Substitutions in a minibinder against flavodoxin

Target, flavodoxin: MSKIGIIFVSVHHENTLKVLQAMKDEVELDLIPINYVKSADLSQYDYLGFASGVYYNKLSNALMKQIKNLDLSNKKTFIVYTCGSHYKKYEAEAEEILKTKSTYLGTYYCRGYDTFGPLKLIGGIARKHPSIKDIRLAQAFITDIILR

Starting binder: MSLEEKIEYRDHFLEMHNGLSKQLKDPEKLRREENYSYDDEEEDRQLVIISKEMTEILAKQIEEKKKELGLN

In silico complex, binder last:
């Protein structure tokens, strides 16, 4: 049976973690907080996901460091992220790297309630996200990913 | 708020304004390709206005902070 691990950073309103927990409710997978990657046995996983929120208009720097430095040659990889507003392709750099060093399968994103940094000056955005539909689409994404 | 933070925040809102303005030229593409509701579009149209206003407010505050610090 294929094993799935998702390395994640989730620090703002737990938006990303909510999405990841919903995925875990549908598919057997391990959630690996970024701080535990060095002690985790990643060799056991056929699939490795990389997940964070968007902070300062980019994915977590800690997550990007892992994407760059891990040996992913035998892994099927994917990205999951949440953002307050989706006006750019936040996964662009990560996607490029993963395509060259792994079997990259795709990205899922949705909006999440965001008061990070500048956004607190306007009282936050995307207050109703992640929505029920966002959660359902996240679950559809992960069930599709494991068939590839 | 430090001068550097004001500049970072102003730049963030300007990027948001420009990106959302471009995105909203074809909202039906987003609905076809992504989970993009009419409620999301309405919020984004308000954010185009708000992000422009915040850019202008922060631009003023940056100039005021430069004067305070003697950087003119």
């Amino acid at each position: 049976m294929s094993k799935i691990g998702i390395i994640f950073v989730s620090v703002h309103h737990e938006n990303t973690l909510k999405v990841l927990q919903a995925m875990k409710d549908e598919v057997e997978l391990d959630l690996i907080p970024i701080n535990y990657v060095k002690s985790a046995d990643l060799s056991q996983y056929d699939y490795l996901g990389f997940a964070s929120g968007v902070y300062y208009n980019k994915l977590s720097n800690a997550l990007m460091k892992q994407i760059k430095n891990l040996d992913l040659s035998n892994k099927k990889t994917f990205i999951v992220y949440t953002c307050g507003s989706h006006y750019k392709k936040y996964e662009a750099e990560a996607e490029e790297i993963l395509k060259t060093k792994s079997t990259y399968l795709g990205t899922y994103y949705c909006r999440g309630y965001d008061t990070f940094g500048p956004l607190k000056l306007i009282g936050g955005i995307a207050r109703k996200h992640p929505s029920i539909k966002d959660i359902r689409l996240a679950q559809a994404f992960i069930t599709d990913i494991i068939l590839r | 708020m430090s001068l550097e933070e004001k500049i970072e925040y102003r730049d963030h809102f300007l990027e948001m304004h420009n990106g959302l303005s471009k995105q909203l030229k074809d909202p039906e593409k987003l609905r076809r390709e992504e989970n993009y509701s009419y409620d999301d579009e309405e919020e984004d149209r308000q954010l185009v206005i708000i992000s422009k206003e915040m850019t202008e407010i922060l631009a003023k505050q940056i100039e005021e902070k430069k004067k305070e610090l003697g950087l003119n």

All structures and effects here are model predictions, and none has been tested experimentally.

In the predictions, E to K at position 8 of the binder appears to be neutral. Both side chains pack against the target's Y56, so this first-helix contact probably relies more on their hydrocarbon stems than on charge. The starting binder remains the working design.

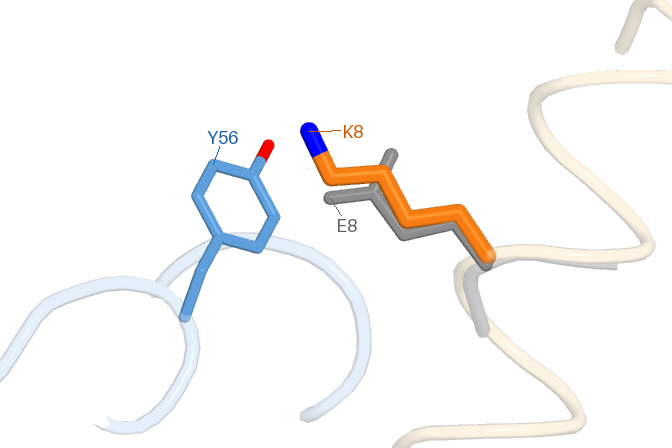
E to K at position 8 beside Y56, with the old side chain gray, the new one orange and the target blue. The close-ups each come from a single predicted structure, whose polar contacts are dashed; only those that persist from model to model count as bonds in the text.

Swapped in together, E to Y at position 15, L to Y at 20 and E to P at 43 impair predicted binding. No reliable pose emerges. The original E15 and E43 form salt bridges with the target's K88 and R111, and L20 rests against its Y87. Losing both charges could hurt, as could proline in the second helix.

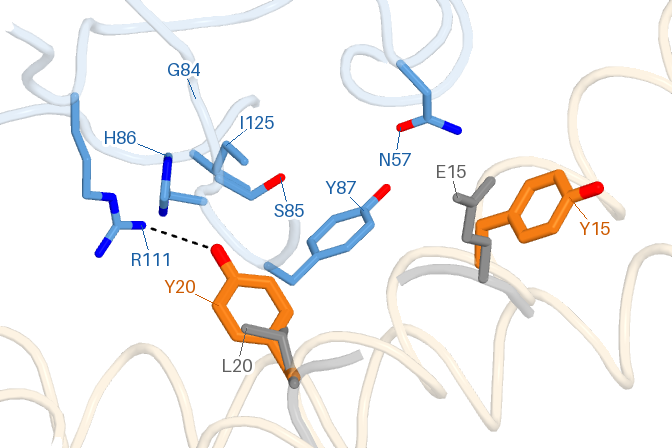
E to Y at position 15 and L to Y at 20, near the target's N57, H86 and Y87.

Adding F to E at position 13 and E to I at 34 should make binding much weaker. The model cannot place this variant with confidence. A charge replaces the ring lying on the target's nonpolar P118 and I122, while isoleucine lacks the group with which E34 hydrogen-bonds to the target's Y109.

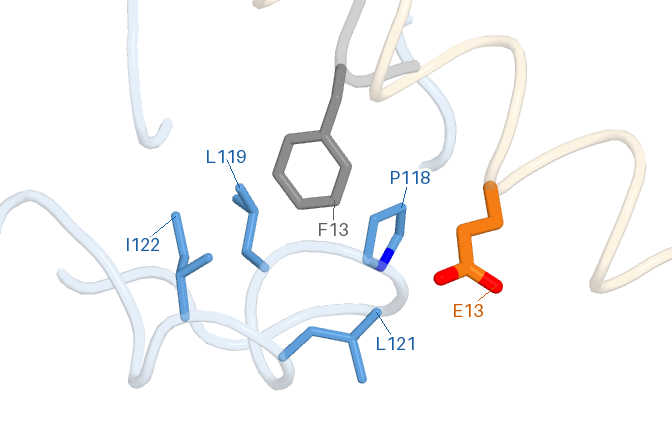
F to E at position 13, laid onto the earlier pose, with the target's P118, L119, L121 and I122.

Predicted binding after F to H at position 13, G to H at 19 and E to I at 43 is far worse than that of the working design. The pose is uncertain. Position 13 becomes more polar, position 19 gains bulk where it only grazed the target's Y87, and position 43 loses its charge. Any of these could contribute.

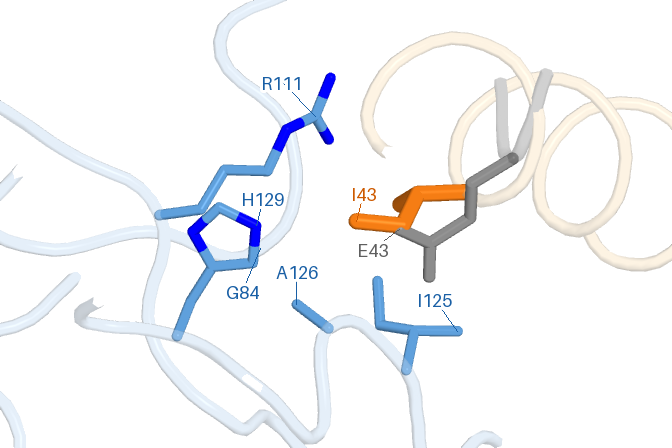
E to I at position 43, near the target's R111, I125 and A126.

In the model, Y to F at position 9 with E to Y at 43 appears to compromise binding. No dependable pose results. Phenylalanine keeps the ring that covered the target's G117, P118 and L121, whereas tyrosine cannot form a salt bridge with R111. That makes position 43 the likelier cause, though neither substitution is isolated.

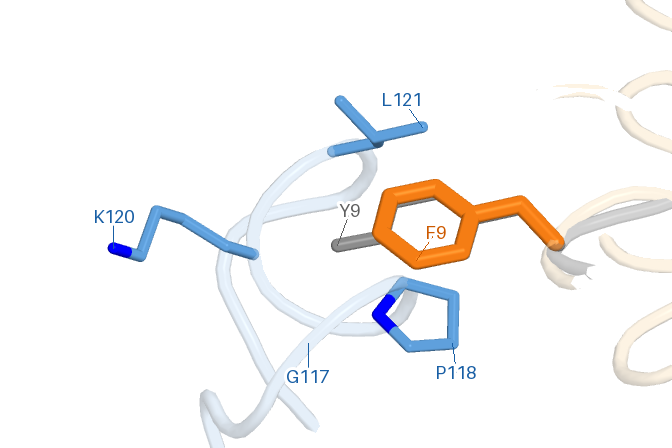
Y to F at position 9, beside the target's G117, P118 and L121.

Introduced together, E to S at position 8, F to Y at 13 and I to V at 50 sharply impair computed binding. The binder's placement is unclear. F13 and I50 both pack on the target's I122, so an added hydroxyl and a shorter side chain may spoil that nonpolar fit. Serine also offers less surface to Y56.

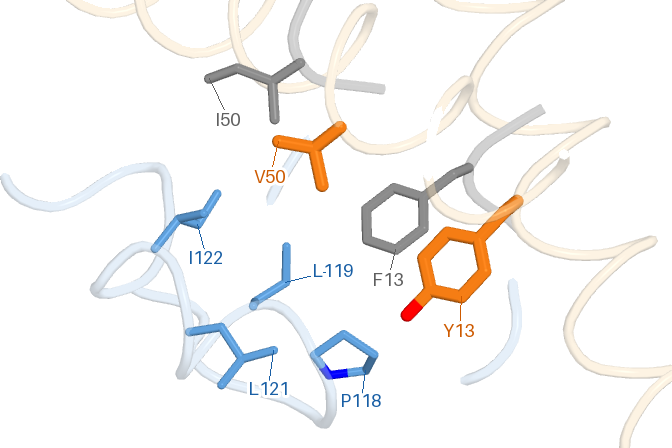
F to Y at position 13 and I to V at 50, around the target's P118 and I122.

Adding E to D at position 8 and M to I at 54 should weaken binding. The model finds no convincing pose. Aspartate may fall short of the target's Y56, and branched isoleucine may fit L121 and I122 less well than flexible methionine.

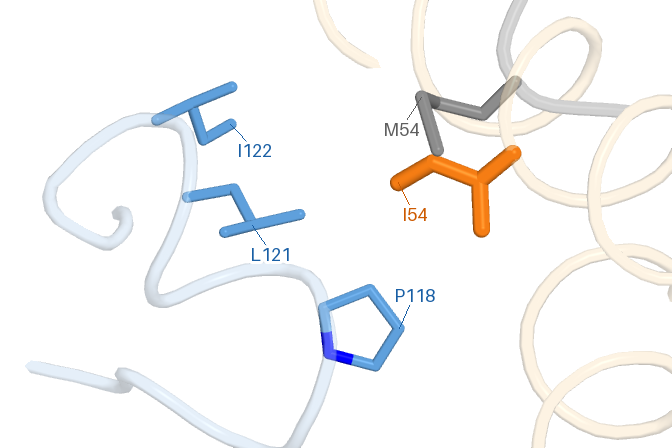
M to I at position 54, near the target's L121 and I122.

Predicted binding after E to K at position 8 and E to D at 15 is better than that of the working design. K8 still packs on the target's Y56. D15 keeps the hydrogen bond to N57 and salt bridge to K88 but no longer packs on Y87, and the binder's H12 loses its bond to N57. Since K8 alone is neutral, D15 probably matters, perhaps by holding the same partners with a less flexible side chain. Both substitutions are carried forward.

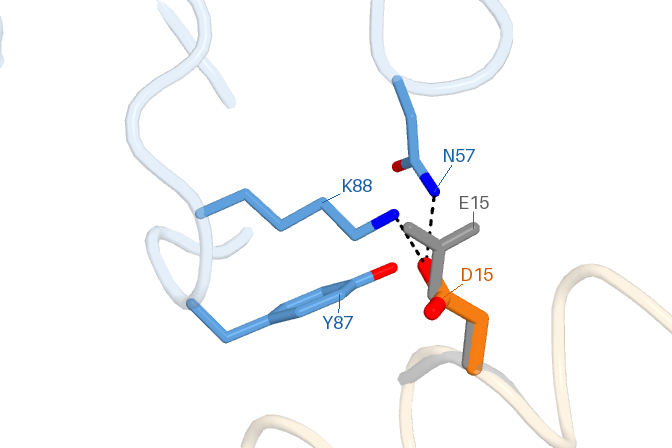
E to D at position 15, with the target's N57, Y87 and K88.

According to the calculation, H to F at position 12 appears to boost binding. Histidine, no longer bonded to the target's N57, packs only on P118. Phenylalanine also reaches L119, plausibly a better match for this nonpolar patch. Elsewhere, the binder's E34 gains a salt bridge to the target's R111 while D40 and E43 lose theirs. F12 joins the working design.

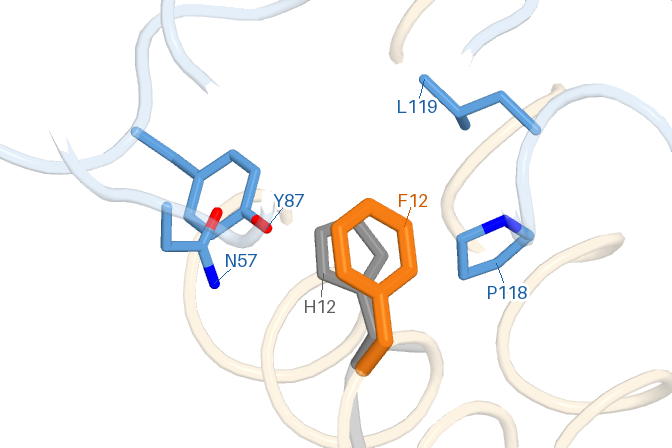
H to F at position 12, with the target's N57, P118 and L119.

Swapped into the working design, F to W at position 12, D to S at 15 and E to A at 43 greatly impair modelled binding. W12 adds the target's Y56 to its contacts, but S15 gives up the bonds to N57 and K88, and A43 loses the hydrogen bond to the A126 backbone. The binder's E34 also releases R111. These polar losses may outweigh the extra packing.

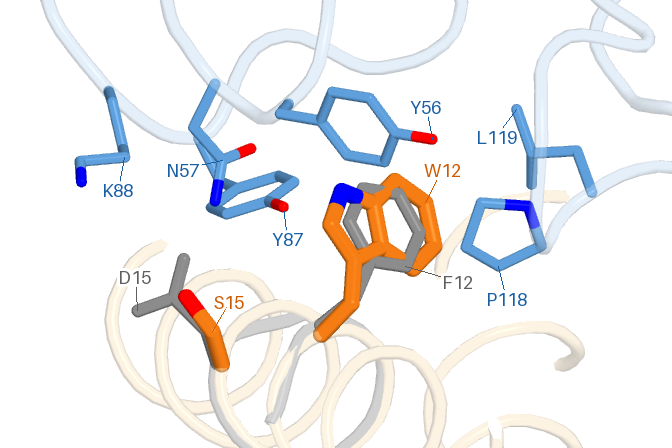
F to W at position 12 and D to S at 15, near the target's Y56, N57, K88 and P118.

Adding Y to W at position 9 should make binding weaker. Tryptophan touches the same target residues, G117, P118 and L121, while R111 trades the binder's E34 and Y36 for D40 and E43. The larger ring may shift the binder, but the contacts give no clear explanation.

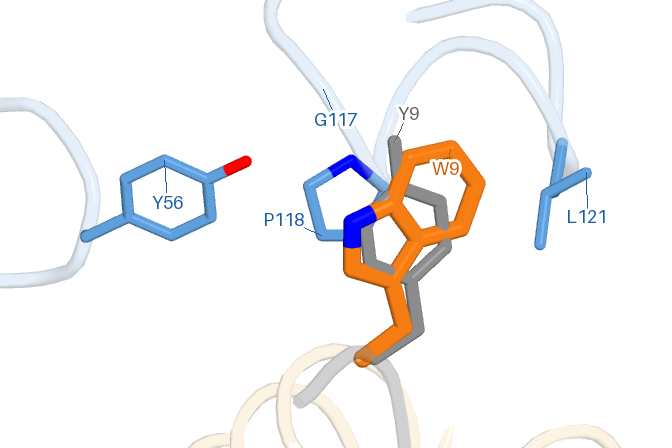
Y to W at position 9, against the target's G117, P118 and L121.

Computed binding after F to E at position 12 is worse than that of the working design. Glutamate keeps the target's P118 and touches Y56 but loses L119. As with histidine, a polar side chain seems to suit this patch less well than phenylalanine.

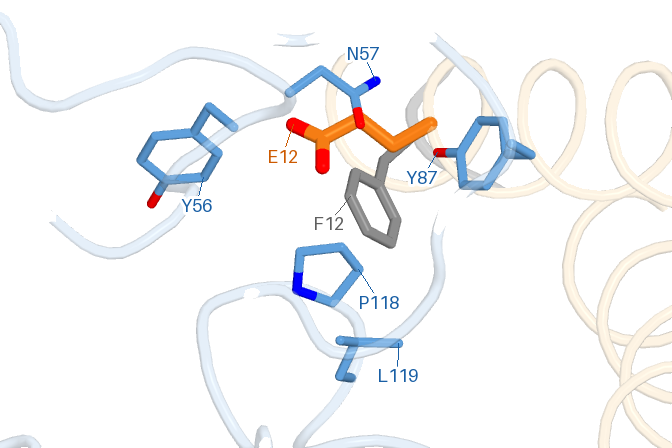
F to E at position 12, with the target's Y56, P118 and L119.

In the predictions, F to E at position 13, D to L at 15 and M to L at 54 appear to compromise binding severely. No trustworthy pose is found. The variant puts a charge where a ring met the target's P118 and I122, and a hydrocarbon where an acid met N57 and K88. Leucine at 54 is chemically milder, but its effect cannot be separated.

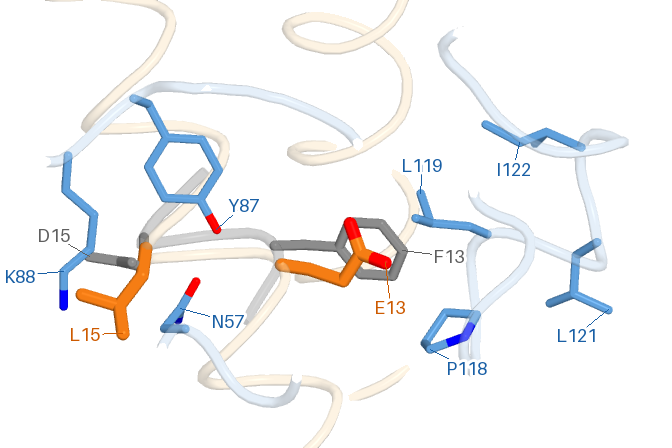
F to E at position 13 and D to L at 15, near the target's N57, K88, P118 and I122.

Introduced together, E to K at position 4 and M to W at 54 leave predicted binding about the same. Position 4 has no lasting target contact either way, and W54 packs on the target's L121 and I122 as methionine does. The binder's F12 gains contact with Y56, while E34 loses its bridge to R111. Neither substitution is kept.

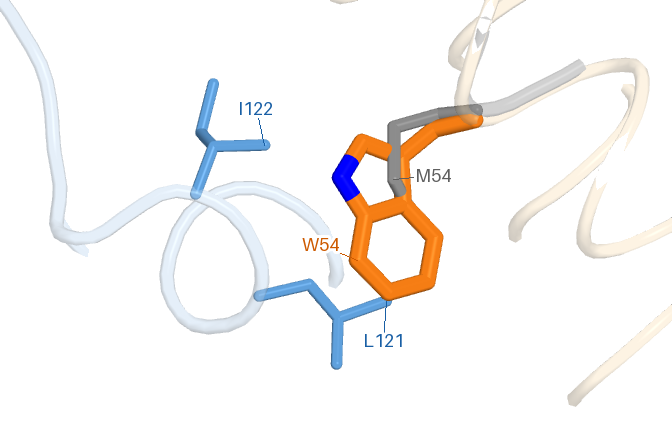
M to W at position 54, beside the target's L121 and I122.

Adding K to L at position 8, E to Q at 34 and E to Y at 43 should make binding far weaker. L8 still meets the target's Y56. Q34 hydrogen-bonds to Y109 but loses the salt bridge to R111, while Y43 keeps the A126 backbone bond and adds packing on I125. Removing two acids near the target's R111 may cost more than these contacts return.

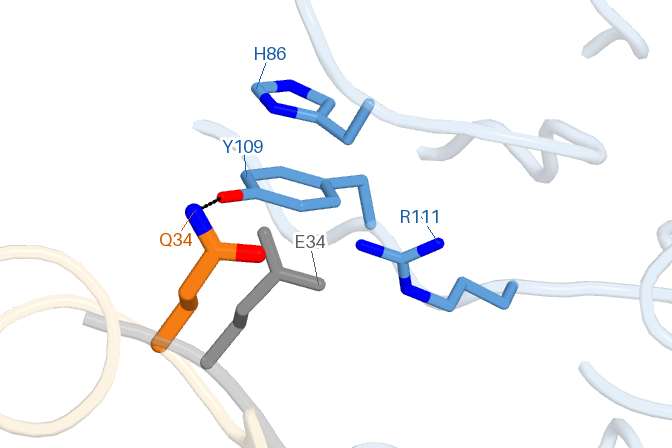
E to Q at position 34, with the target's Y109 and R111.

Modelled binding after K to R at position 8 and E to R at 43 is much worse than that of the working design. R8 preserves the packing on the target's Y56. R43 loses the A126 backbone bond and sits close to the target's positive K128, making repulsion a likely contributor.

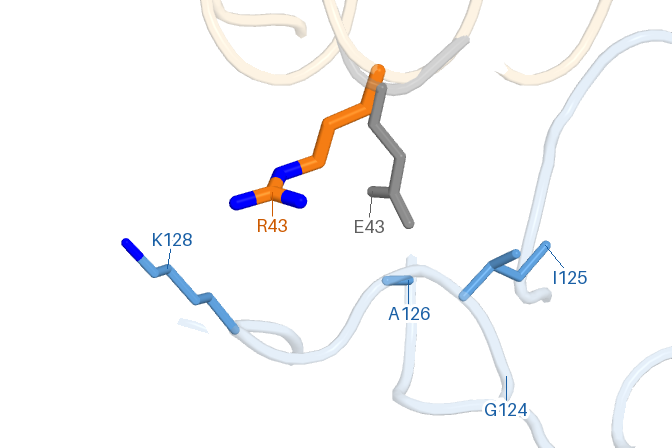
E to R at position 43, near the target's A126 and K128.

In the model, M to W at position 54 alone appears to be neutral. Both residues pack on the target's L121 and I122, suggesting room for a large ring but no benefit from it. M54 stays.

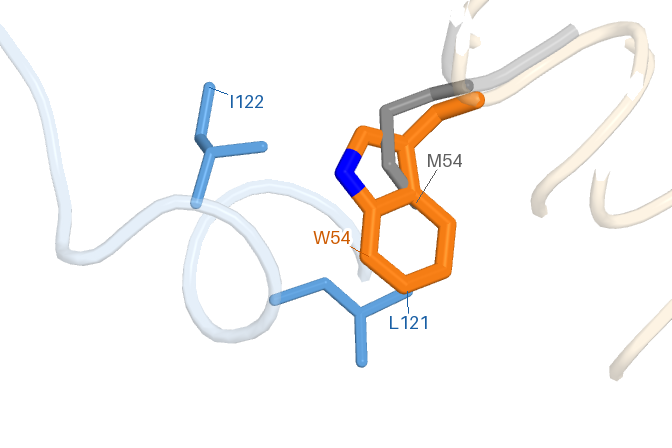
M to W at position 54, against the target's L121 and I122.

Swapped into the working design, E to K at position 4, K to E at 22 and L to P at 30 boost predicted binding. None of the new residues touches the target steadily, and the old L30 only brushed its H86 and R111. The binder's loop rearranges its contacts: E34 leaves Y109 and R111 for L137 and a backbone hydrogen bond with K133, while N35 leaves K133 and bonds to the Y109 backbone. Proline may reshape the loop, and E22 may complement a positively charged target surface, but neither is isolated. All three substitutions are kept.

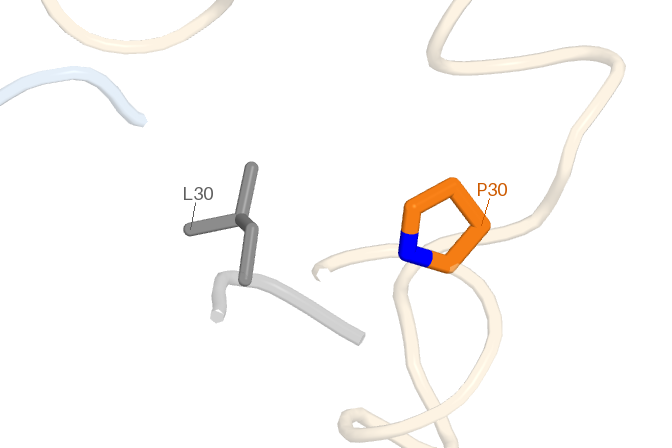
L to P at position 30, with the old binder laid onto the new pose and no target residue close enough to draw.

This variant is the best overall, with a confidently modelled interface and predicted binding far better than at the start. It carries K4, K8, F12, D15, E22 and P30.

Final binder: MSLKEKIKYRDFFLDMHNGLSEQLKDPEKPRREENYSYDDEEEDRQLVIISKEMTEILAKQIEEKKKELGLN

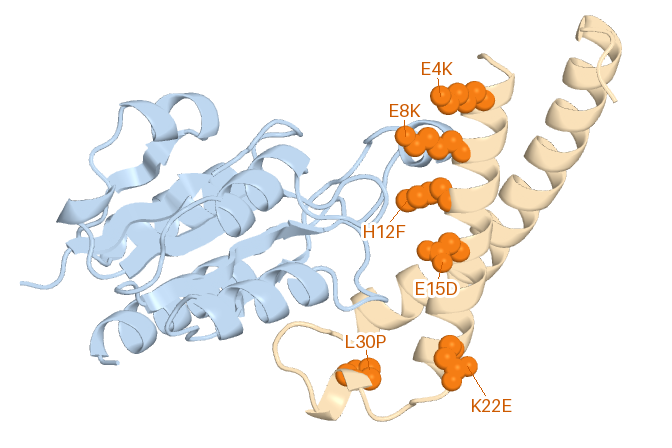
The final complex, with the target pale blue, the binder pale orange and the substituted side chains as orange spheres.

The predictions favor nonpolar cover for the target's P118, L119, L121, I122 and I125, supplied by the binder's Y9, F12, F13, L47, I50 and M54. Phenylalanine at 12 has the most direct support. The binder's M16 and L20 pack on the target's Y87, and position 8 accepts either long charged side chain, E or K, against Y56.

Around this core, the predictions favor acids: the binder's D15 facing the target's N57 and K88, and D40, E43 and D44, all of which bridge to R111 in the final model. The binder's loop residues E34 and N35 add hydrogen bonds involving backbone atoms.

They disfavor glutamate at binder position 12 and tryptophan at 9, while tryptophan at 54 gains nothing. Every variant that replaces F13 or E43, or removes the acid at 15, fares worse, though always alongside other substitutions. Those features look worth keeping, and a positive charge at 43, next to the target's K128, looks worth avoiding.